Interviewer: The target is a YcaO domain-containing protein from Thermomonosporaceae: MRHLDLLAVALKARGWRYVRLYGSGEFAVPVPLLWVYASGVTDDAGALVSVLATSGGAWGYHDARWGRYGFLAPCGDAKAAAERVDRFLKQRLFPGTW

The starting binder is a nanobody, numbered sequentially along its chain: EVQLVESGGGLVQPGGSLTLSCAASGFTDPPPLMAWYRQAPGKKRELVAGILRPGVTVYMDSVKGRFTISRDNAKNSVYLQMNSLRAEDTAVYYCATSEEDGGNIVYESDYDLWGQGTLVTVSS

Here is the predicted structure of the unmutated complex.
Amino acid sequence: MRHLDLLAVALKARGWRYVRLYGSGEFAVPVPLLWVYASGVTDDAGALVSVLATSGGAWGYHDARWGRYGFLAPCGDAKAAAERVDRFLKQRLFPGTW
Amino acid sequence: EVQLVESGGGLVQPGGSLTLSCAASGFTDPPPLMAWYRQAPGKKRELVAGILRPGVTVYMDSVKGRFTISRDNAKNSVYLQMNSLRAEDTAVYYCATSEEDGGNIVYESDYDLWGQGTLVTVSS
């Protein structure tokens, strides 16, 4: 959850919007998620981001649709992670525009 | 102007079923999160179920397996299928969303747009 919040702040600074699905004591959720999207996009386009352990015992941001195969960036440097997620999103949402 | 309009409430016997609908109008984009809350007389309003635009859901424990939230982004609508209804499900049911980003689907205070509510009564 803390890793997701750091990423969310960094992505908002890059112009992305987001919604959180984090559990509380009253509402457990299976896996905390961050949904990141662009203004004006009307379909399901965007990224569902989770935090999963990597093989080295560290934590990484992942595209939740692909689970452990969806690695996007290591946790620990949210600005660097946001750069990689930003590129990932732009390639998916706006192919051929750069 | 944006608004939420609930429908589908009514009187039903225990064990029965109802489908609630919430139509969201005035939105340029489908709302990123939608939720159903309910409030019984003399009780706090509580989250029943929530759904994100890409279809990820959350449920309160007492309704898991009985209620299903769904959405139709083309119609800007969200639905609550309620099965195996019990007397304790009697409440006014509210549809809710937020126009601000950064909200958490499980925090009531992050919802800033609410419908007027639809009454569900479960009684013999």

Where do they meet?

Designer: Every structure and effect on binding here comes from a computer prediction, not a measurement. The binder's CDR3 runs along the target's Arg17 to Leu21 strand, making backbone hydrogen bonds. Binder Asp101 and Asp110 form salt bridges with target Lys12 and Arg20, respectively. CDR1 and CDR2 cover a patch including target Val19, Leu21, Trp35 and Tyr37, while the framework and CDR3 meet target Phe27.

Interviewer: Take that as the parent, meaning the best design so far. What happens with Asp101 to Trp, Gly102 to Gln, Gly103 to Glu and Ile105 to Phe?

Designer: Asp101 pairs with target Lys12, and the other three hydrogen-bond to the strand's backbone. Predicted affinity is lower. Those backbone bonds disappear, Trp101 only grazes the target, and Glu103 takes over the salt bridge. That probably cannot make up for the lost strand pairing.

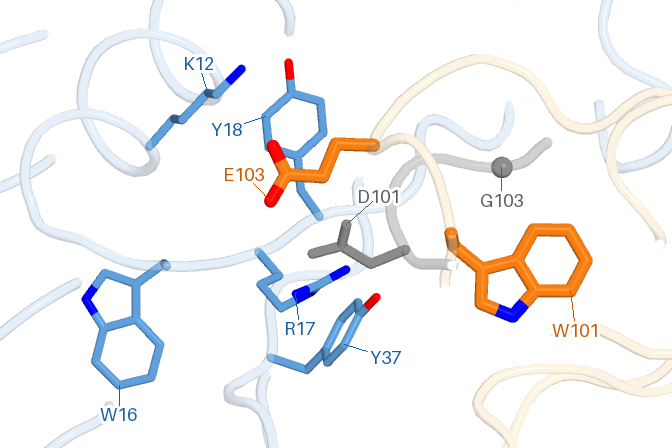
Asp101 to Trp and Gly103 to Glu near target Lys12 and Tyr18, with the parent overlaid on the new pose, old side chains gray, new ones orange and target residues blue. Here and below, any dashes link polar atoms that lie close in one sampled model; the text goes by what most predictions agree on, which may be fewer bonds.

Interviewer: What about Arg53 to Thr and Val56 to Met, in CDR2?

Designer: Arg53 touches target Trp35 and bonds to the Val41 backbone, while Val56 lies against target Leu21, Leu33 and Leu48. Predicted affinity is higher, and this mutant becomes the parent. Thr53 meets target Asp43, and Met56 keeps Leu33 and Leu48. Flexible methionine may suit those leucines, but several contacts are lost, so the gain has no clear explanation.

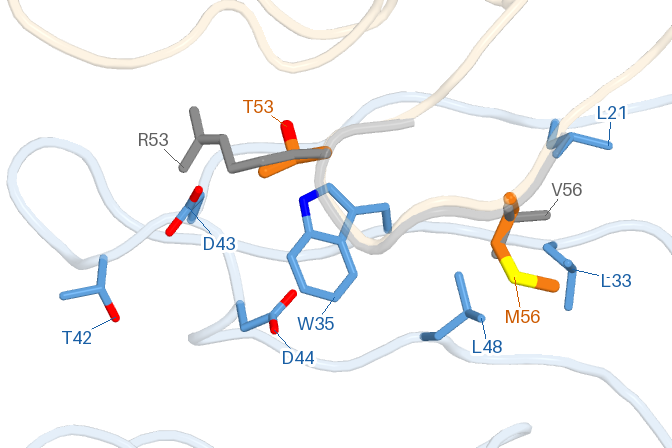
Arg53 to Thr and Val56 to Met with target Leu33, Trp35, Asp43 and Leu48.

Interviewer: And Asn104 to Thr with Val106 to Leu, in CDR3?

Designer: Asn104 rests on target Arg20 and Tyr22, bonding to the latter's backbone, and Val106 touches target Phe27. The predicted effect is strongly negative. No reliable pose emerges. Threonine may fail to reach asparagine's backbone partner, though the mutations cannot be separated.

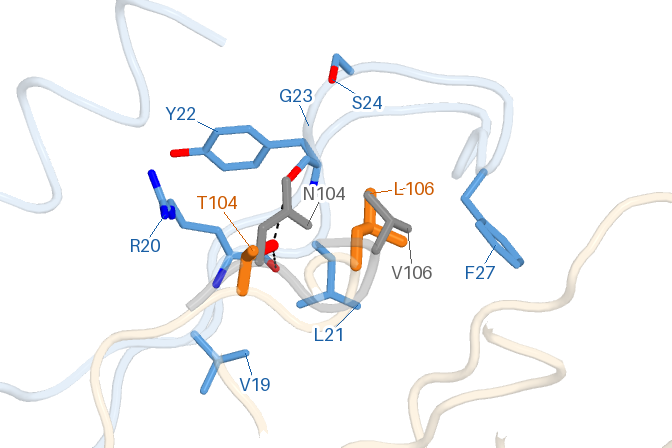
Asn104 to Thr and Val106 to Leu near target Arg20, Tyr22 and Phe27.

Interviewer: Suppose Val106 to Leu comes with Asp29 to Phe, Thr53 to Gly and Gly103 to Val.

Designer: In that order, the old residues contact target Phe27, Gly40, Asp43 and Arg20. Predicted affinity is lower. Leu106 and Val103 preserve their positions' contacts, but Phe29 loses the hydrogen bond to Gly40, and Gly53 makes little contact. Those losses in CDR1 and CDR2 may be the cost.

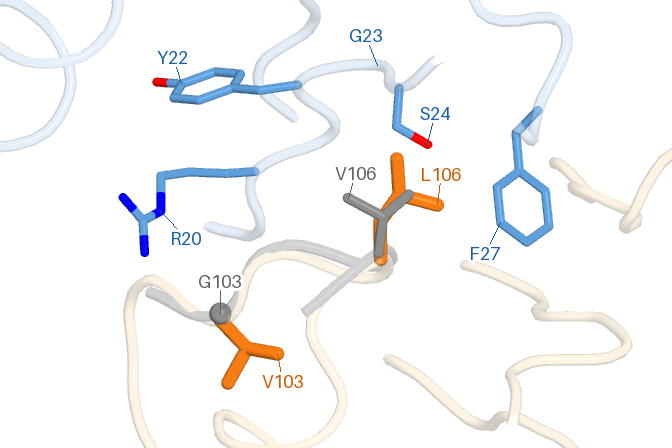
Val106 to Leu and Gly103 to Val beside target Arg20 and Phe27.

Interviewer: How about Leu52 to Met, Pro54 to Val, Gly102 to Ile and Asn104 to Thr?

Designer: Leu52 and Pro54 sit against target Leu21 and Trp35, Gly102 bonds to target Tyr18 and Arg20, and Asn104 to target Tyr22. Predicted affinity is much lower, and the binder's placement is uncertain. Branched isoleucine might distort the loop at glycine's position, but Thr104, shared with an earlier large loss, is also suspect.

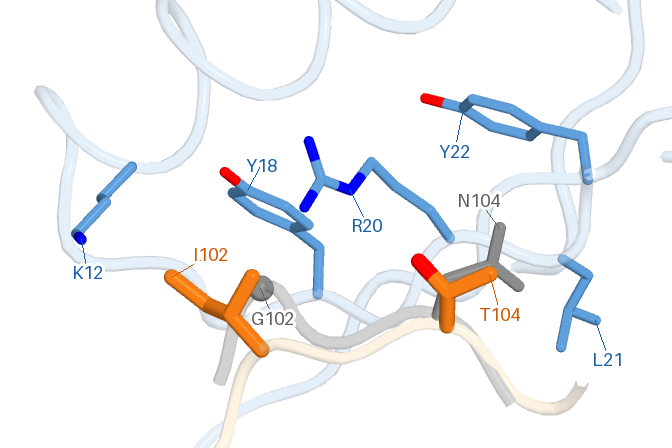
Asn104 to Thr and Gly102 to Ile near target Tyr18, Arg20 and Tyr22.

Interviewer: What do Gly103 to Gln and Asp110 to Lys do?

Designer: Both old residues hold target Arg20, one by its backbone and one by its charge. The predicted effect is strongly negative, with no dependable pose. Lysine would put a positive charge beside that arginine, plausibly turning attraction into repulsion, and glutamine's bulk may contribute.

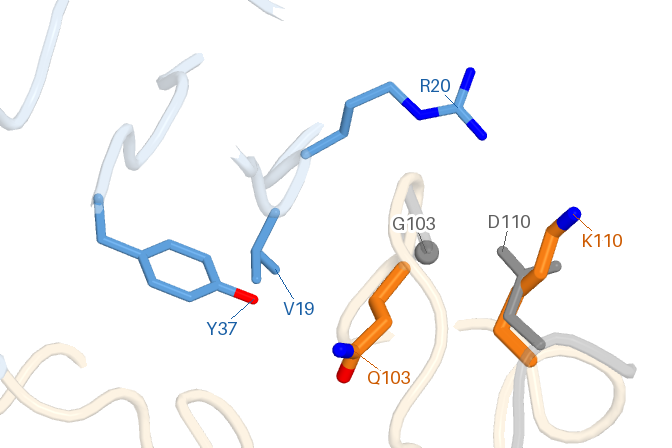
Gly103 to Gln and Asp110 to Lys with target Val19, Arg20 and Tyr37.

Interviewer: And Ile105 to Pro alone?

Designer: Ile105 pairs with the backbone of target Arg20 and leans on Leu21. Predicted affinity is far lower. There is no trustworthy pose to inspect, but proline lacks a backbone NH and restricts the chain, which probably disrupts the pairing in this parent's loop.

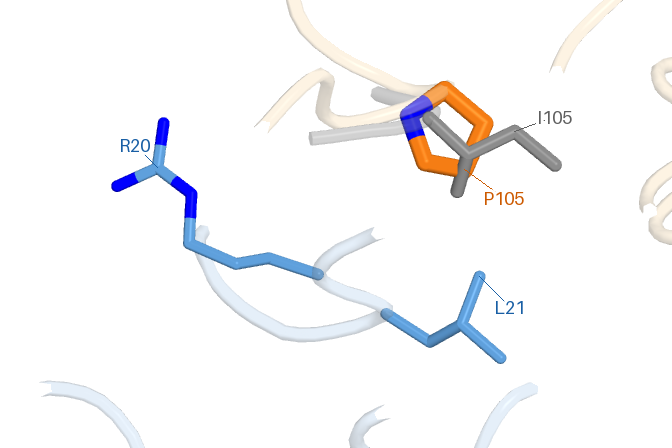
Ile105 to Pro beside target Arg20 and Leu21.

Interviewer: What about Gly103 to Ala?

Designer: Gly103 makes a backbone hydrogen bond with target Arg20. The predicted effect is positive, making this the new parent. The bond persists, binder Asp101 adds a salt bridge to target Arg17, and binder Thr53 reaches target Trp35. Alanine may steady the loop's bound shape while adding little bulk.

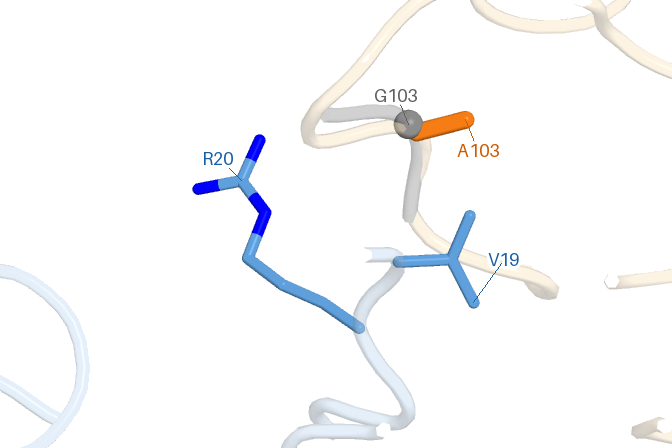
Gly103 to Ala beside target Val19 and Arg20.

Interviewer: How does Val106 to Gly fare?

Designer: Val106 lies against target Phe27. This mutant has much lower predicted affinity. Gly106 hardly reaches the ring, and binder Met60 loses it too, although binder Tyr107 picks up target Ser24. The likely cost is leaving Phe27 less covered, with nothing filling in.

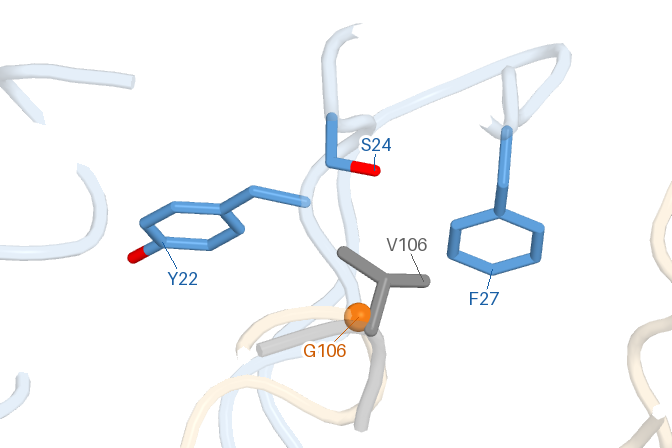
Val106 to Gly near target Ser24 and Phe27.

Interviewer: What does Ile105 to Pro do now that the parent carries Ala103?

Designer: Ile105 still bonds to target Arg20 and touches Leu21. Again the predicted effect is strongly negative. Pro105 keeps Leu21 but loses the backbone bond, and CDR1 loses contacts with target Val19 and Gly40. In this loop, proline apparently offers too little in return.

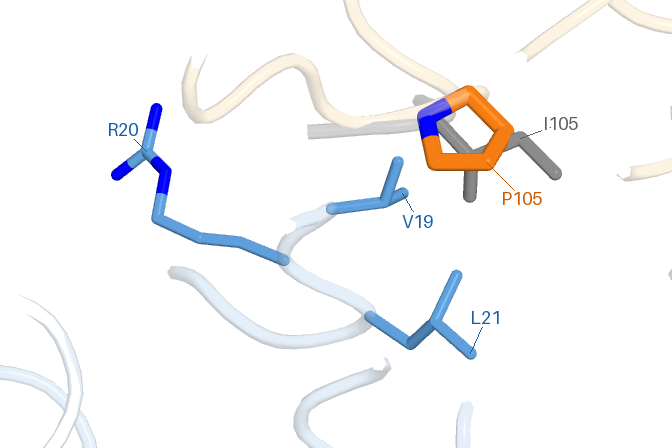
Ile105 to Pro with target Val19, Arg20 and Leu21.

Interviewer: Consider Asp29 to Leu, Asp101 to Lys, Asn104 to Pro and Val106 to Thr.

Designer: Asp29 and Asn104 bond to the target backbone, Asp101 pairs with target Lys12 and Arg17, and Val106 covers target Phe27. Predicted affinity is far lower, and the pose is unresolved. Lysine facing two positive residues is one plausible cause, and losing the hydrogen-bonding side chains is another.

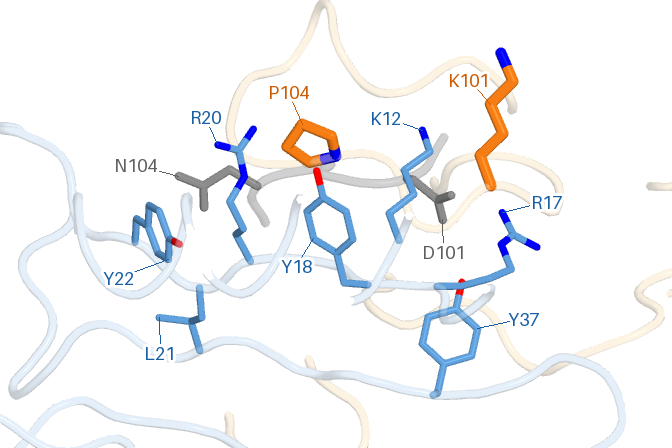
Asp101 to Lys and Asn104 to Pro, overlaid on the parent's pose, near target Lys12, Arg17 and Tyr22.

Interviewer: What if the only mutation is Asp101 to His?

Designer: That replaces the acid bridging target Lys12 and Arg17. Predicted affinity is lower. His101 touches both, plus target Tyr18, but forms no salt bridge, suggesting that packing alone does not replace the polar interactions.

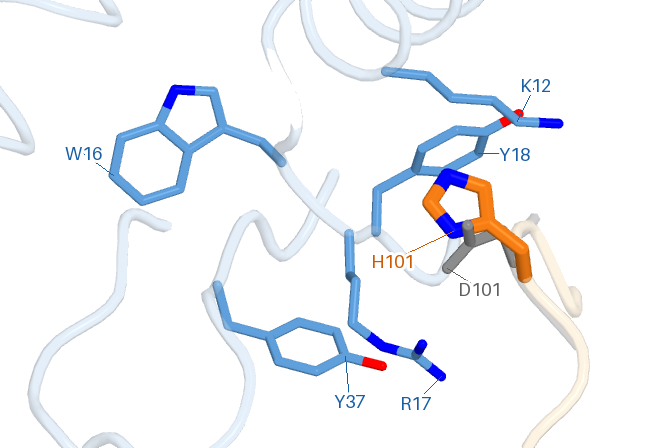
Asp101 to His among target Lys12, Arg17 and Tyr18.

Interviewer: And Asp101 to Phe?

Designer: The same salt bridges are at stake, and the predicted effect is negative. Phe101 rests against target Lys12 and Arg17, while binder Glu99 loses its backbone hydrogen bond to that arginine. A nonpolar ring seems a poor match for this charged spot.

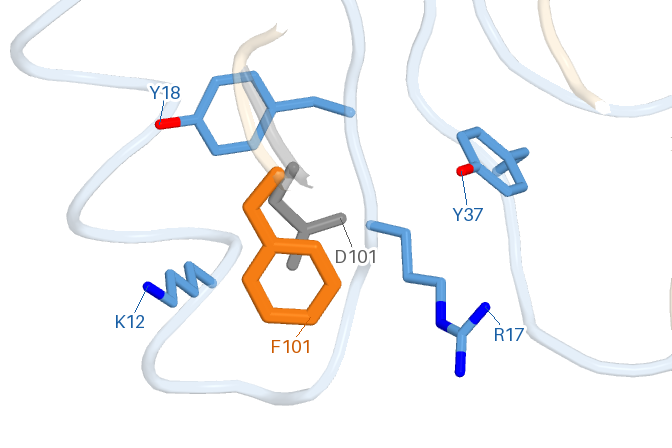
Asp101 to Phe beside target Lys12 and Arg17.

Interviewer: How about Asp101 to Asn with Thr53 to Arg?

Designer: Asp101 has its salt bridges, and Thr53 touches target Trp35 and Asp43. Predicted affinity is essentially unchanged, so the parent stays. Asn101 hydrogen-bonds to the backbone of target Tyr18, and Arg53 to that of target Val41. These bonds may offset the lost charge pairing.

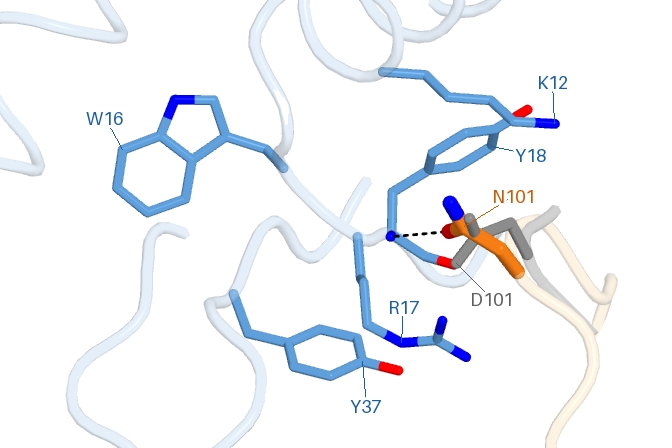
Asp101 to Asn near target Lys12, Arg17 and Tyr18.

Interviewer: And Thr53 to Arg, Asp101 to Asn, Ile105 to Pro and Val106 to Gly together?

Designer: Thr53 and Asp101 have the contacts just described, Ile105 holds target Arg20 and Leu21, and Val106 meets target Phe27. Predicted affinity is higher, and all four mutations pass into the parent. The pose shifts. Arg53 and Asn101 make their bonds to the target backbone, while Pro105 now spans target Val19, Leu21 and Phe27, with Gly106 only skimming the surface. Glycine's flexibility may let proline settle into that patch and cover the ring in valine's place. Each is strongly negative alone in the predictions, so the gain appears to depend on the combination.

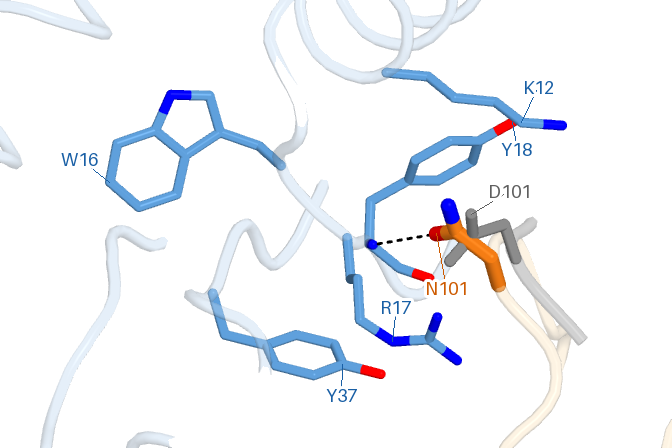
Asp101 to Asn in the combined mutant, with target Lys12, Arg17 and Tyr18.

Interviewer: What follows from Leu52 to Glu and Asp110 to Leu?

Designer: Leu52 nestles against target Val19, Leu21 and Trp35, and Asp110 pairs with target Arg20. The predicted effect is strongly negative, without a credible pose. Both mutations probably mismatch their surroundings, one putting charge into a hydrophobic patch and the other removing a salt bridge.

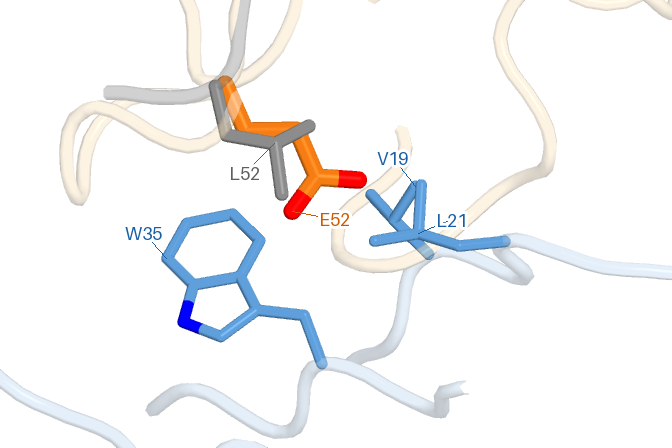
Leu52 to Glu, overlaid on the parent's pose, with target Val19, Leu21 and Trp35.

Interviewer: And Arg53 to Asn, Glu100 to Leu, Asn101 to Arg and Pro105 to Phe?

Designer: Arg53 and Asn101 bond to the target backbone, Glu100 brushes target Arg17 and Tyr18, and Pro105 occupies the hydrophobic patch. Predicted affinity is much lower. With no reliable placement, I can only infer that Arg101 may be repelled by target Lys12 and Arg17, or that Phe105 changes the loop's shape.

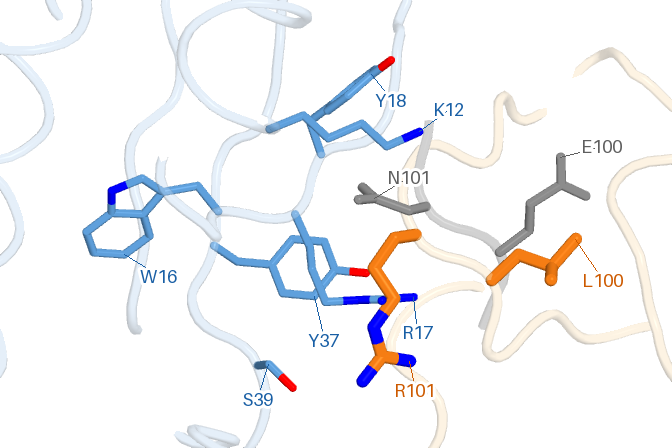
Asn101 to Arg and Glu100 to Leu, overlaid on the parent's pose, near target Lys12, Arg17 and Tyr18.

Interviewer: Which design is best overall?

Designer: The one carrying Met56, Asn101, Ala103, Pro105 and Gly106, with the original Arg53 restored. Its predicted affinity is far higher than the starting binder's, and its interface is modelled with confidence: EVQLVESGGGLVQPGGSLTLSCAASGFTDPPPLMAWYRQAPGKKRELVAGILRPGMTVYMDSVKGRFTISRDNAKNSVYLQMNSLRAEDTAVYYCATSEENGANPGYESDYDLWGQGTLVTVSS

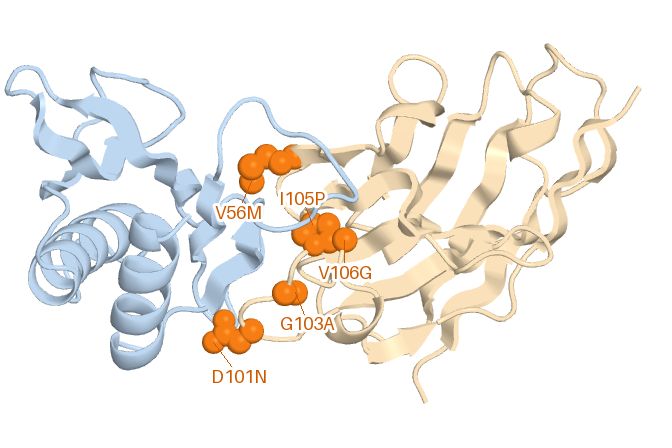
The final complex, with the target pale blue, the binder pale orange and side chains that differ from the start as orange spheres.

Interviewer: So what does this target want from a binder?

Designer: The predictions favor a CDR3 that pairs with the backbone of target Tyr18 and Arg20 through small residues, Gly102 and Ala103. Around them, they favor Asn104 bonding to target Tyr22, an acid at binder position 110 for target Arg20, and Asp or Asn at binder position 101. They also favor hydrophobic cover, with binder Pro32, Leu52, Pro54 and Met56 over target Val19, Leu21, Trp35, Tyr37 and Leu48. Target Leu21 and Phe27 take either the binder's Ile105 and Val106 or, alongside Arg53 and Asn101, the pair Pro105 and Gly106.

They disfavor rings at binder position 101 and either half of that proline and glycine pair alone. Positive charge at 101 or 110, charge at 52 and replacing Asn104 also look worth avoiding, though that evidence comes only from mutants with several changes.